Mutational analysis of a nanobody designed against FeoA

The target is the iron transporter FeoA from Pseudomonadota, possibly a single domain of it: MDMSRTVVPALDLVSLPRRQRATVAAIDWTRLAVPEARRLRELGFDEGVAVEVLHRASLGSGPIACRIGRMTVALRRAVAGAVHVAPATAE

The starting nanobody, numbered sequentially along its chain rather than by an antibody scheme: QVQLQESGGGLVQPGGSLRLSCAASGSISSDDTVGWYRQAPGKQREPVAISLSGGRTKYAEPVKGRFTISRDNAQNKVYLQMNSLKPEDTAVYYCWLFSRSRRTLSWGQGTQVTVSS

Modelled complex:
């Protein structure tokens, strides 16, 4: 059975499982304060960029460590929630 | 909610060409992001080509210059033209669509491409 779902709610970096590669599909810039948006752009977040979640703090409000391109960065969950992804679902 | 269905896969000799089509059941907006992933046997699904909001395109390095993504939003279709095919391109190809207005991600069921002499 093909487990690729035809239609699902879009994932964001908060919900992306660890070690699952993904492509940035969209960034909801309107949900971000100006300094947050500037930082994301400076870190290289853009549509079509490769990302992967490496680590997240326990189920609290801690930051999410992710890879973007060749960099590892930490994002607050509110910021990560504005980054929507198309995951490379192998499982 | 948008459903996707790929077609156009098949068996082709090295150096050949195929054009994959992806039919969407709903509207594709110019603001939506669409793309193609592929999955070779025993490997993880990987990106192939992306058509971004505003019409920009990006390609994975192994396919640059050989593959072209395009879309026809009026007909709700996405295409992947694959030229100069190599055995390494053998995979199941999946189209995907991120609908910005719905904030949903849709995947197709996949179409098999086999490049073999």
């Amino acid at each position: 059975m093909d487990m690729s779902r035809t239609v699902v709610p879009a994932l964001d970096l908060v919900s992306l499982p660890r070690r699952q590669r993904a492509t940035v599909a969209a960034i909801d810039w309107t949900r971000l304060a100006v300094p947050e948006a500037r930082r994301l752009r400076e870190l290289g977040f853009d549509e079509g960029v490769a990302v992967e979640v490496l680590h997240r703090a326990s189920l609290g409000s801690g930051p999410i460590a992710c890879r973007i391109g060749r960099m590892t960065v930490a994002l607050r969950r509110a910021v990560a929630g504005a980054v929507h992804v198309a995951p490379a679902t192998a499982e | 909610q948008v459903q996707l269905q790929e077609s156009g896969g098949g068996l082709v000799q090295p150096g050949g060409s195929l054009r994959l089509s992806c039919a969407a059941s709903g509207s594709i907006s110019s603001d939506d992001t669409v793309g193609w992933y592929r999955q070779a046997p025993g490997k993880q699904r990987e990106p192939v080509a992306i058509s971004l909001s505003g019409g920009r395109t990006k390609y994975a390095e192994p396919v640059k210059g050989r593959f072209t993504i395009s879309r026809d939003n009026a007909q709700n279709k996405v295409y992947l033209q694959m030229n100069s095919l190599k055995p390494e391109d053998t995979a199941v190809y999946y189209c995907w669509l991120f609908s910005r207005s719905r904030r949903t991600l849709s995947w197709g069921q996949g179409t098999q491409v086999t490049v073999s002499s």

All structures and binding outcomes below are computed predictions, not measurements.

1. The mutant combining I50→L, S53→F, K58→T and T104→R is predicted to bind far worse than the starting design. Originally, the binder's I50 rests on target T23 and G48, its S53 and K58 hydrogen-bond to target E47, and its T104 lies against target V7. The mutant has no reliable pose. Disrupting the polar hold of CDR2 on E47 is a plausible cause, but no single mutation can be blamed. The starting design remains the current lead.

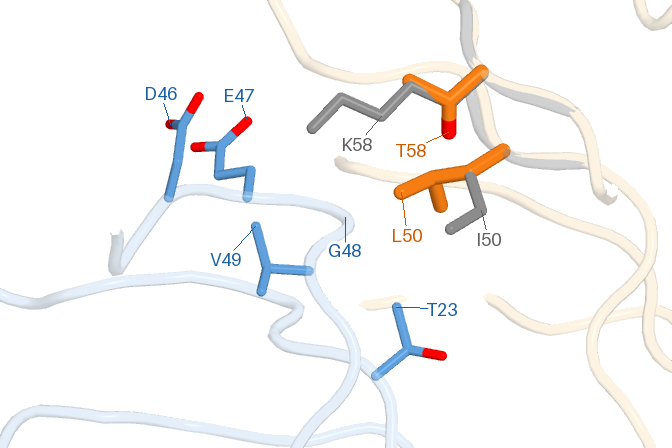
K58→T and I50→L are overlaid on the earlier pose near target T23 and D46–V49, with old side chains gray, new ones orange and target residues blue. Only one of the repeated predictions is pictured each time, with dashes for its possible hydrogen bonds; the description keeps to bonds found in a majority of the models.

2. S99→N, in CDR3, is predicted to improve binding. Neither serine nor asparagine makes a lasting contact with the target, although the binder's L105 now also packs against target A10. The contacts do not account well for the gain, which may come indirectly from the shape of the loop. This mutant becomes the current lead.

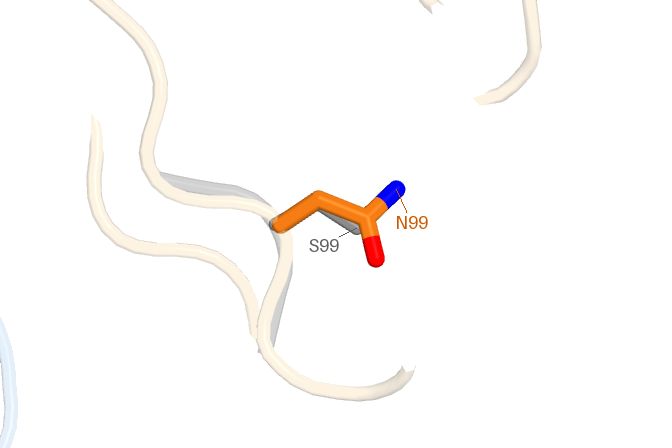
S99→N is shown, with no target residue near enough to be drawn.

3. With T33→H, I50→S, R100→I and T104→V together, predicted affinity is much lower. In the current lead, T33 of CDR1 lies against target A25 and hydrogen-bonds to its backbone, while the binder's I50 touches target G48, its R100 forms a salt bridge with target E47, and its T104 meets target V8. Histidine may be too bulky beside A25, and isoleucine cannot pair with a glutamate, but these effects cannot be separated. No convincing pose emerges, and the mutations are dropped.

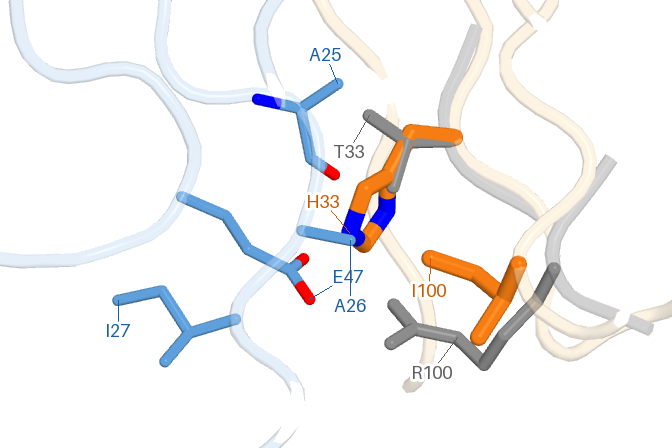
T33→H and R100→I are overlaid on the earlier pose beside target A25, A26, I27 and E47.

4. The set L52→N, S53→A, F98→L and R100→A is predicted to impair binding severely. Three of these binder residues engage target E47 in the current lead: L52 by packing, S53 by hydrogen bonds and R100 by a salt bridge. The fourth, F98, covers target A10, A25, A26 and H84. Removing the hydroxyl, the charge and the aromatic ring at once leaves the pose uncertain and their separate costs unknown. The current lead is unchanged.

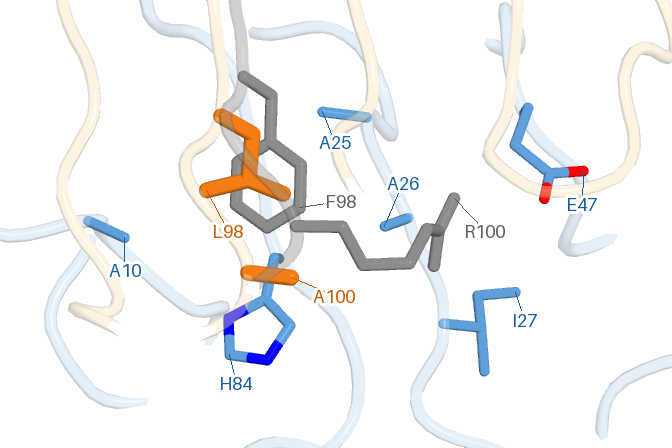
F98→L and R100→A are shown with target A10, A25, A26, I27, E47 and H84.

5. R103→K, in CDR3, is predicted to be helpful. Like the arginine, the lysine forms a salt bridge with target D28 and a main-chain hydrogen bond with target A10. The arginine also sits close to the positively charged target R31, whereas the lysine in this model does not. Reduced repulsion may therefore explain the gain, and K103 enters the current lead.

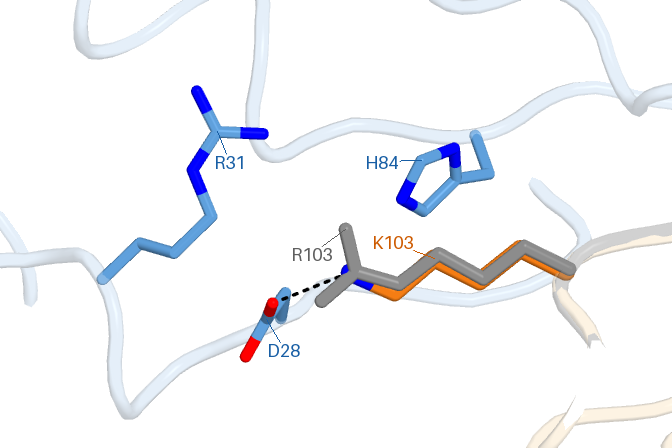
R103→K is shown beside target D28, R31 and H84.

6. Predicted binding is far weaker after R56→Y, in CDR2. The arginine forms a salt bridge with D46, in an acidic loop of the target, and a neutral tyrosine cannot replace that pairing. The mutant cannot be placed with confidence, which suggests that the bridge helps anchor the nanobody. R56 is retained.

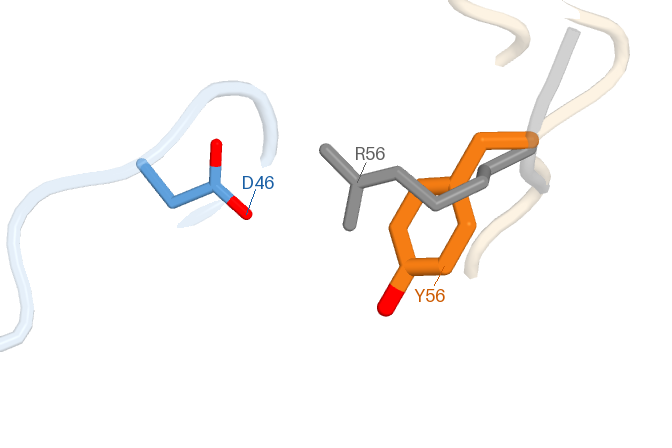
R56→Y is overlaid on the earlier pose next to target D46.

7. The CDR3 mutation L105→F is predicted to be very harmful. Phenylalanine keeps the leucine's main-chain hydrogen bond to target V8 and its packing on target A10 and A86, so the differences lie elsewhere. The binder's framework residue Y37 loses its hydrogen bonds to target T23 and its contact with target P87. New contacts of binder R45 with target T89, and of binder W107 with target T6, evidently do not compensate. The larger ring probably nudges the neighbouring framework out of position, and leucine stays.

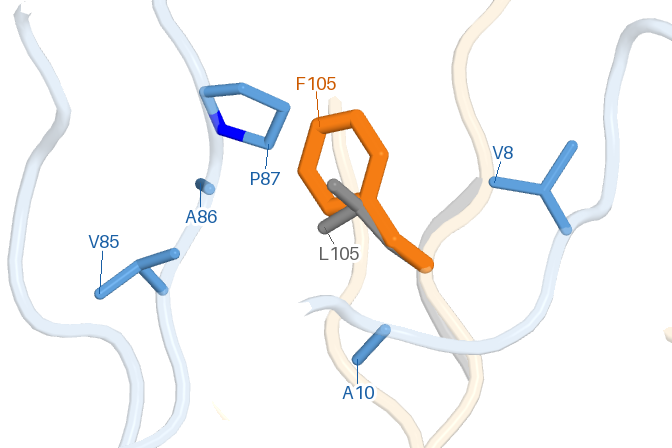
L105→F is shown among target V8, A10, V85, A86 and P87.

8. The mutant carrying L52→G, in CDR2, is predicted to bind better. Leucine presses against target E47, whereas glycine only grazes it, and the binder's framework residue Q109 gains a contact with target R5. A bulky nonpolar group is a poor neighbour for a carboxylate, so its removal may ease crowding or let the loop settle more comfortably. G52 is carried into the current lead.

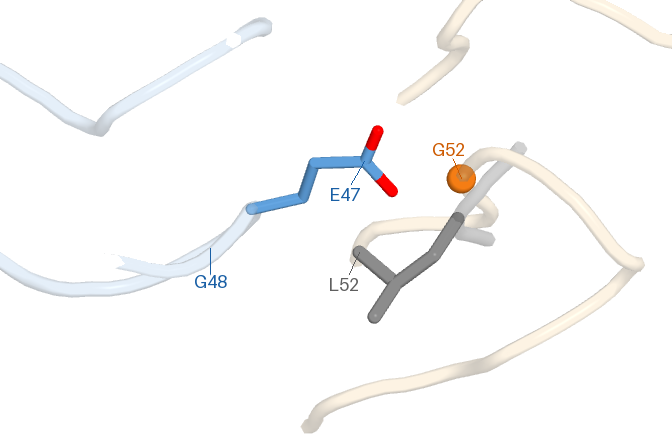
L52→G is shown next to target E47 and G48.

9. K58→R, also in CDR2, is predicted to be harmless, with affinity essentially unchanged. The lysine lies along target D46, E47 and G48 and forms a salt bridge with D46. Arginine preserves the bridge and the G48 contact, and hydrogen-bonds to the E47 backbone. Either long, basic side chain appears to suit this acidic loop. With nothing gained, the current lead keeps its lysine.

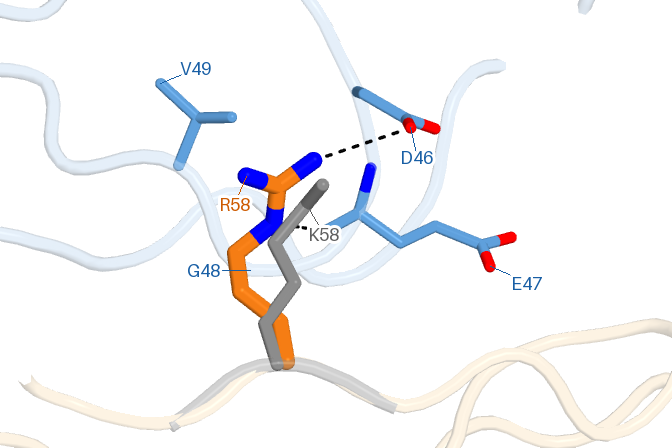
K58→R is shown alongside target D46, E47, G48 and V49.

10. W96→I, at the base of CDR3, is predicted to impair binding greatly. The tryptophan spans A25 and A86, which lie on separate strands of the target. Alanines offer a low, nonpolar surface that a broad ring can cover, and isoleucine is probably too small to reach across it. The mutant lacks a dependable pose and is discarded.

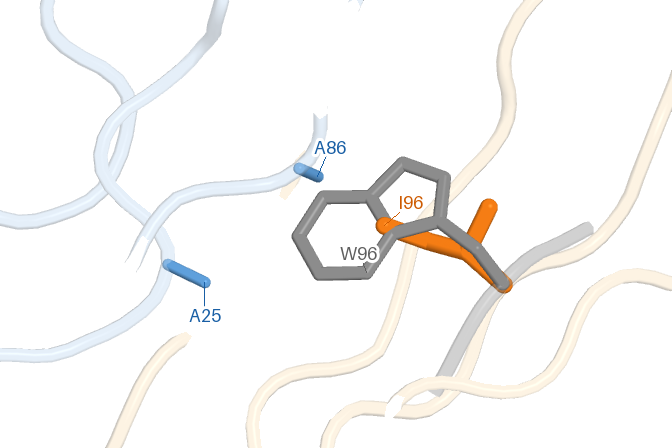
W96→I is overlaid on the earlier pose with target A25 and A86.

11. For K58→G, predicted affinity is far lower. Glycine removes both the charge that pairs with target D46 and the long side chain that lies along target D46–G48, and no clear pose remains. Since arginine is tolerated here, the position seems to need length, positive charge or both. K58 is kept.

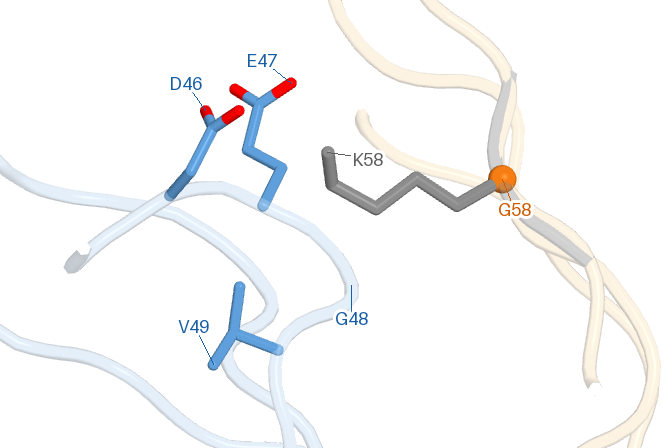
K58→G is overlaid on the earlier pose beside target D46–V49.

12. R56→Y, now made in a current lead that contains G52, is again predicted to be very harmful. This time a pose is obtained, but it is displaced, with the tyrosine lying on target A25 and A26 in place of the arginine's salt bridge to target D46. The binder's K58 also loses its bridge to D46, and its R45 and T104 leave target A88 and V8, respectively. The new packing appears to be a poor exchange for the original arrangement, and the mutation is not adopted.

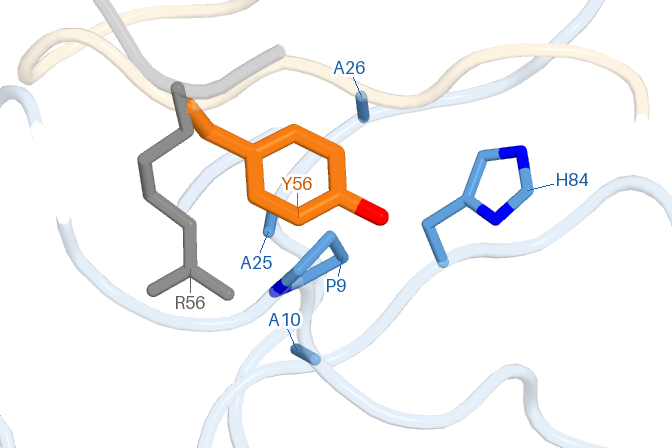
R56→Y is shown with the old binder overlaid on the new pose, near target P9, A10, A25, A26 and H84.

13. Together, I50→T, F98→Y, R102→D and K103→Q are predicted to improve binding. The binder's Y98 keeps the ring packing on target A10, A25, A26 and H84 and adds a hydrogen bond to H84. Its Q103 retains the main-chain bond to A10 and trades the salt bridge with target D28 for a hydrogen bond. Being neutral, it also avoids repulsion from target R31, which K103 does approach in the model of the current lead. Binder T50 touches target G48 but, unlike the isoleucine, not E47, while binder K58 gains a contact with target V49. Position 102 makes no persistent contact before or after. The changes at 98 and 103 offer the readiest explanation, though neither is tested alone. All four mutations pass into the current lead.

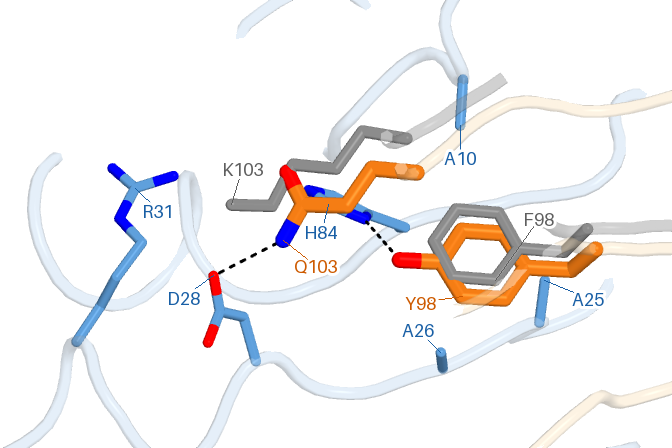
F98→Y and K103→Q are shown with target A10, A25, A26, D28, R31 and H84.

14. The combination of G52→W, K58→M, Y98→L and Q103→H is predicted to bind far worse. Tryptophan introduces bulk where glycine scarcely meets target E47, and methionine cannot form the lysine's salt bridge with target D46. Leucine gives up the ring and the hydrogen bond to target H84, while histidine replaces the glutamine that bonds to target D28. Any of these could contribute, and without a trustworthy pose they cannot be told apart. None is kept.

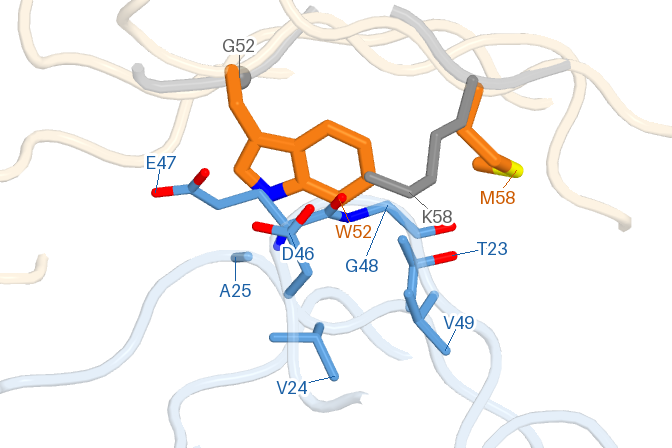
K58→M and G52→W are overlaid on the earlier pose near target T23–A25 and D46–V49.

15. With Y98→R alone, predicted binding is much weaker. The tyrosine sits on a largely nonpolar patch of the target, formed by A10, A25, A26 and H84, and the arginine mutant finds no well-defined pose. A flexible, charged side chain probably fits this surface poorly. As phenylalanine is also accommodated, the aromatic ring seems to be the important feature. Y98 remains.

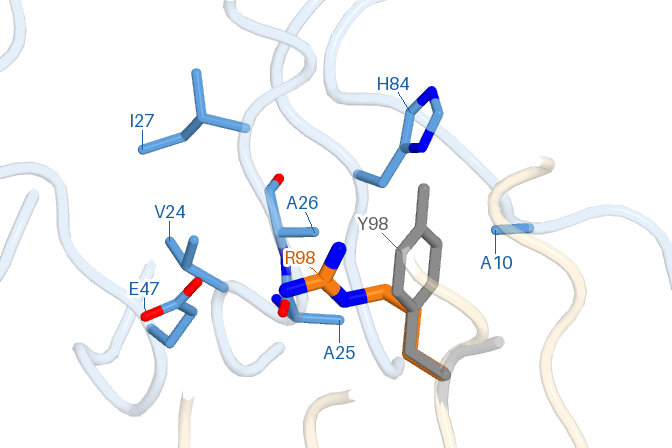
Y98→R is overlaid on the earlier pose among target A10, V24–I27, E47 and H84.

16. R56→L is predicted to impair binding. The salt bridge to target D46 disappears, and leucine makes no stable target contact in its place. The predicted loss is smaller than with tyrosine, although the backgrounds differ. Both neutral replacements point to a need for positive charge here, and the current lead keeps R56.

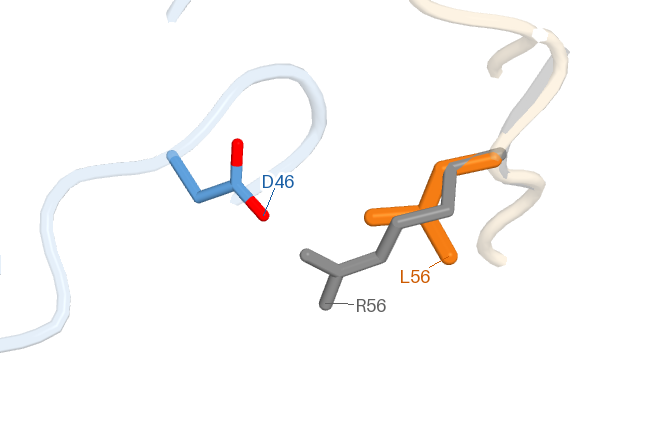
R56→L is shown beside target D46.

The best design overall is mutant 13, which differs from the start by I50→T, L52→G, F98→Y, S99→N, R102→D and R103→Q. It is predicted to bind far better than the starting nanobody, with a confidently modelled interface.

Its sequence is: QVQLQESGGGLVQPGGSLRLSCAASGSISSDDTVGWYRQAPGKQREPVATSGSGGRTKYAEPVKGRFTISRDNAQNKVYLQMNSLKPEDTAVYYCWLYNRSDQTLSWGQGTQVTVSS

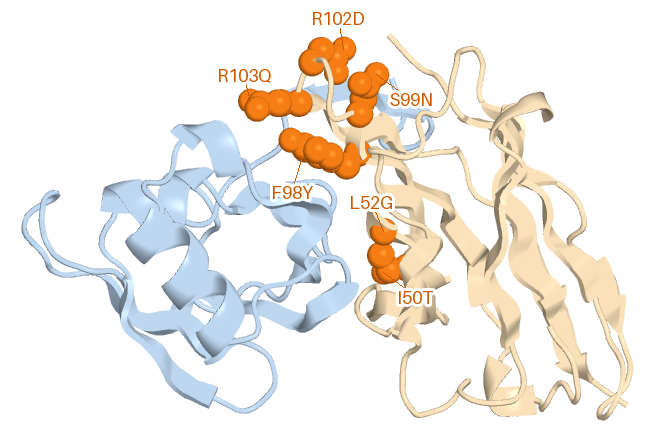
The whole final complex is shown with the target pale blue, the binder pale orange and the side chains that differ from the start as orange spheres.

Against FeoA, the predictions favor broad aromatic side chains over the alanine-rich strands: tryptophan at binder position 96, spanning target A25 and A86, and tyrosine or phenylalanine at 98, where tyrosine can also bond to target H84. At the acidic loop of target D46 and E47, they favor arginine at binder position 56, lysine or arginine at 58, and glycine over leucine at 52. Binder position 103 appears best served by a polar side chain that reaches target D28 without repelling target R31, and asparagine is preferred to serine at 99 for reasons that remain unclear.

The modelled interface also rests on main-chain hydrogen bonds from binder Q103, L105, W107 and G108 to the target segment between R5 and A10. Binder T33, Y37 and S53 add hydrogen bonds to target A25, T23 and E47, respectively, though none of the three is mutated alone. The changes to avoid, according to the predictions, are stripping positive charge from the binder residues facing D46, shrinking W96, placing arginine at 98, and enlarging L105 to an aromatic ring.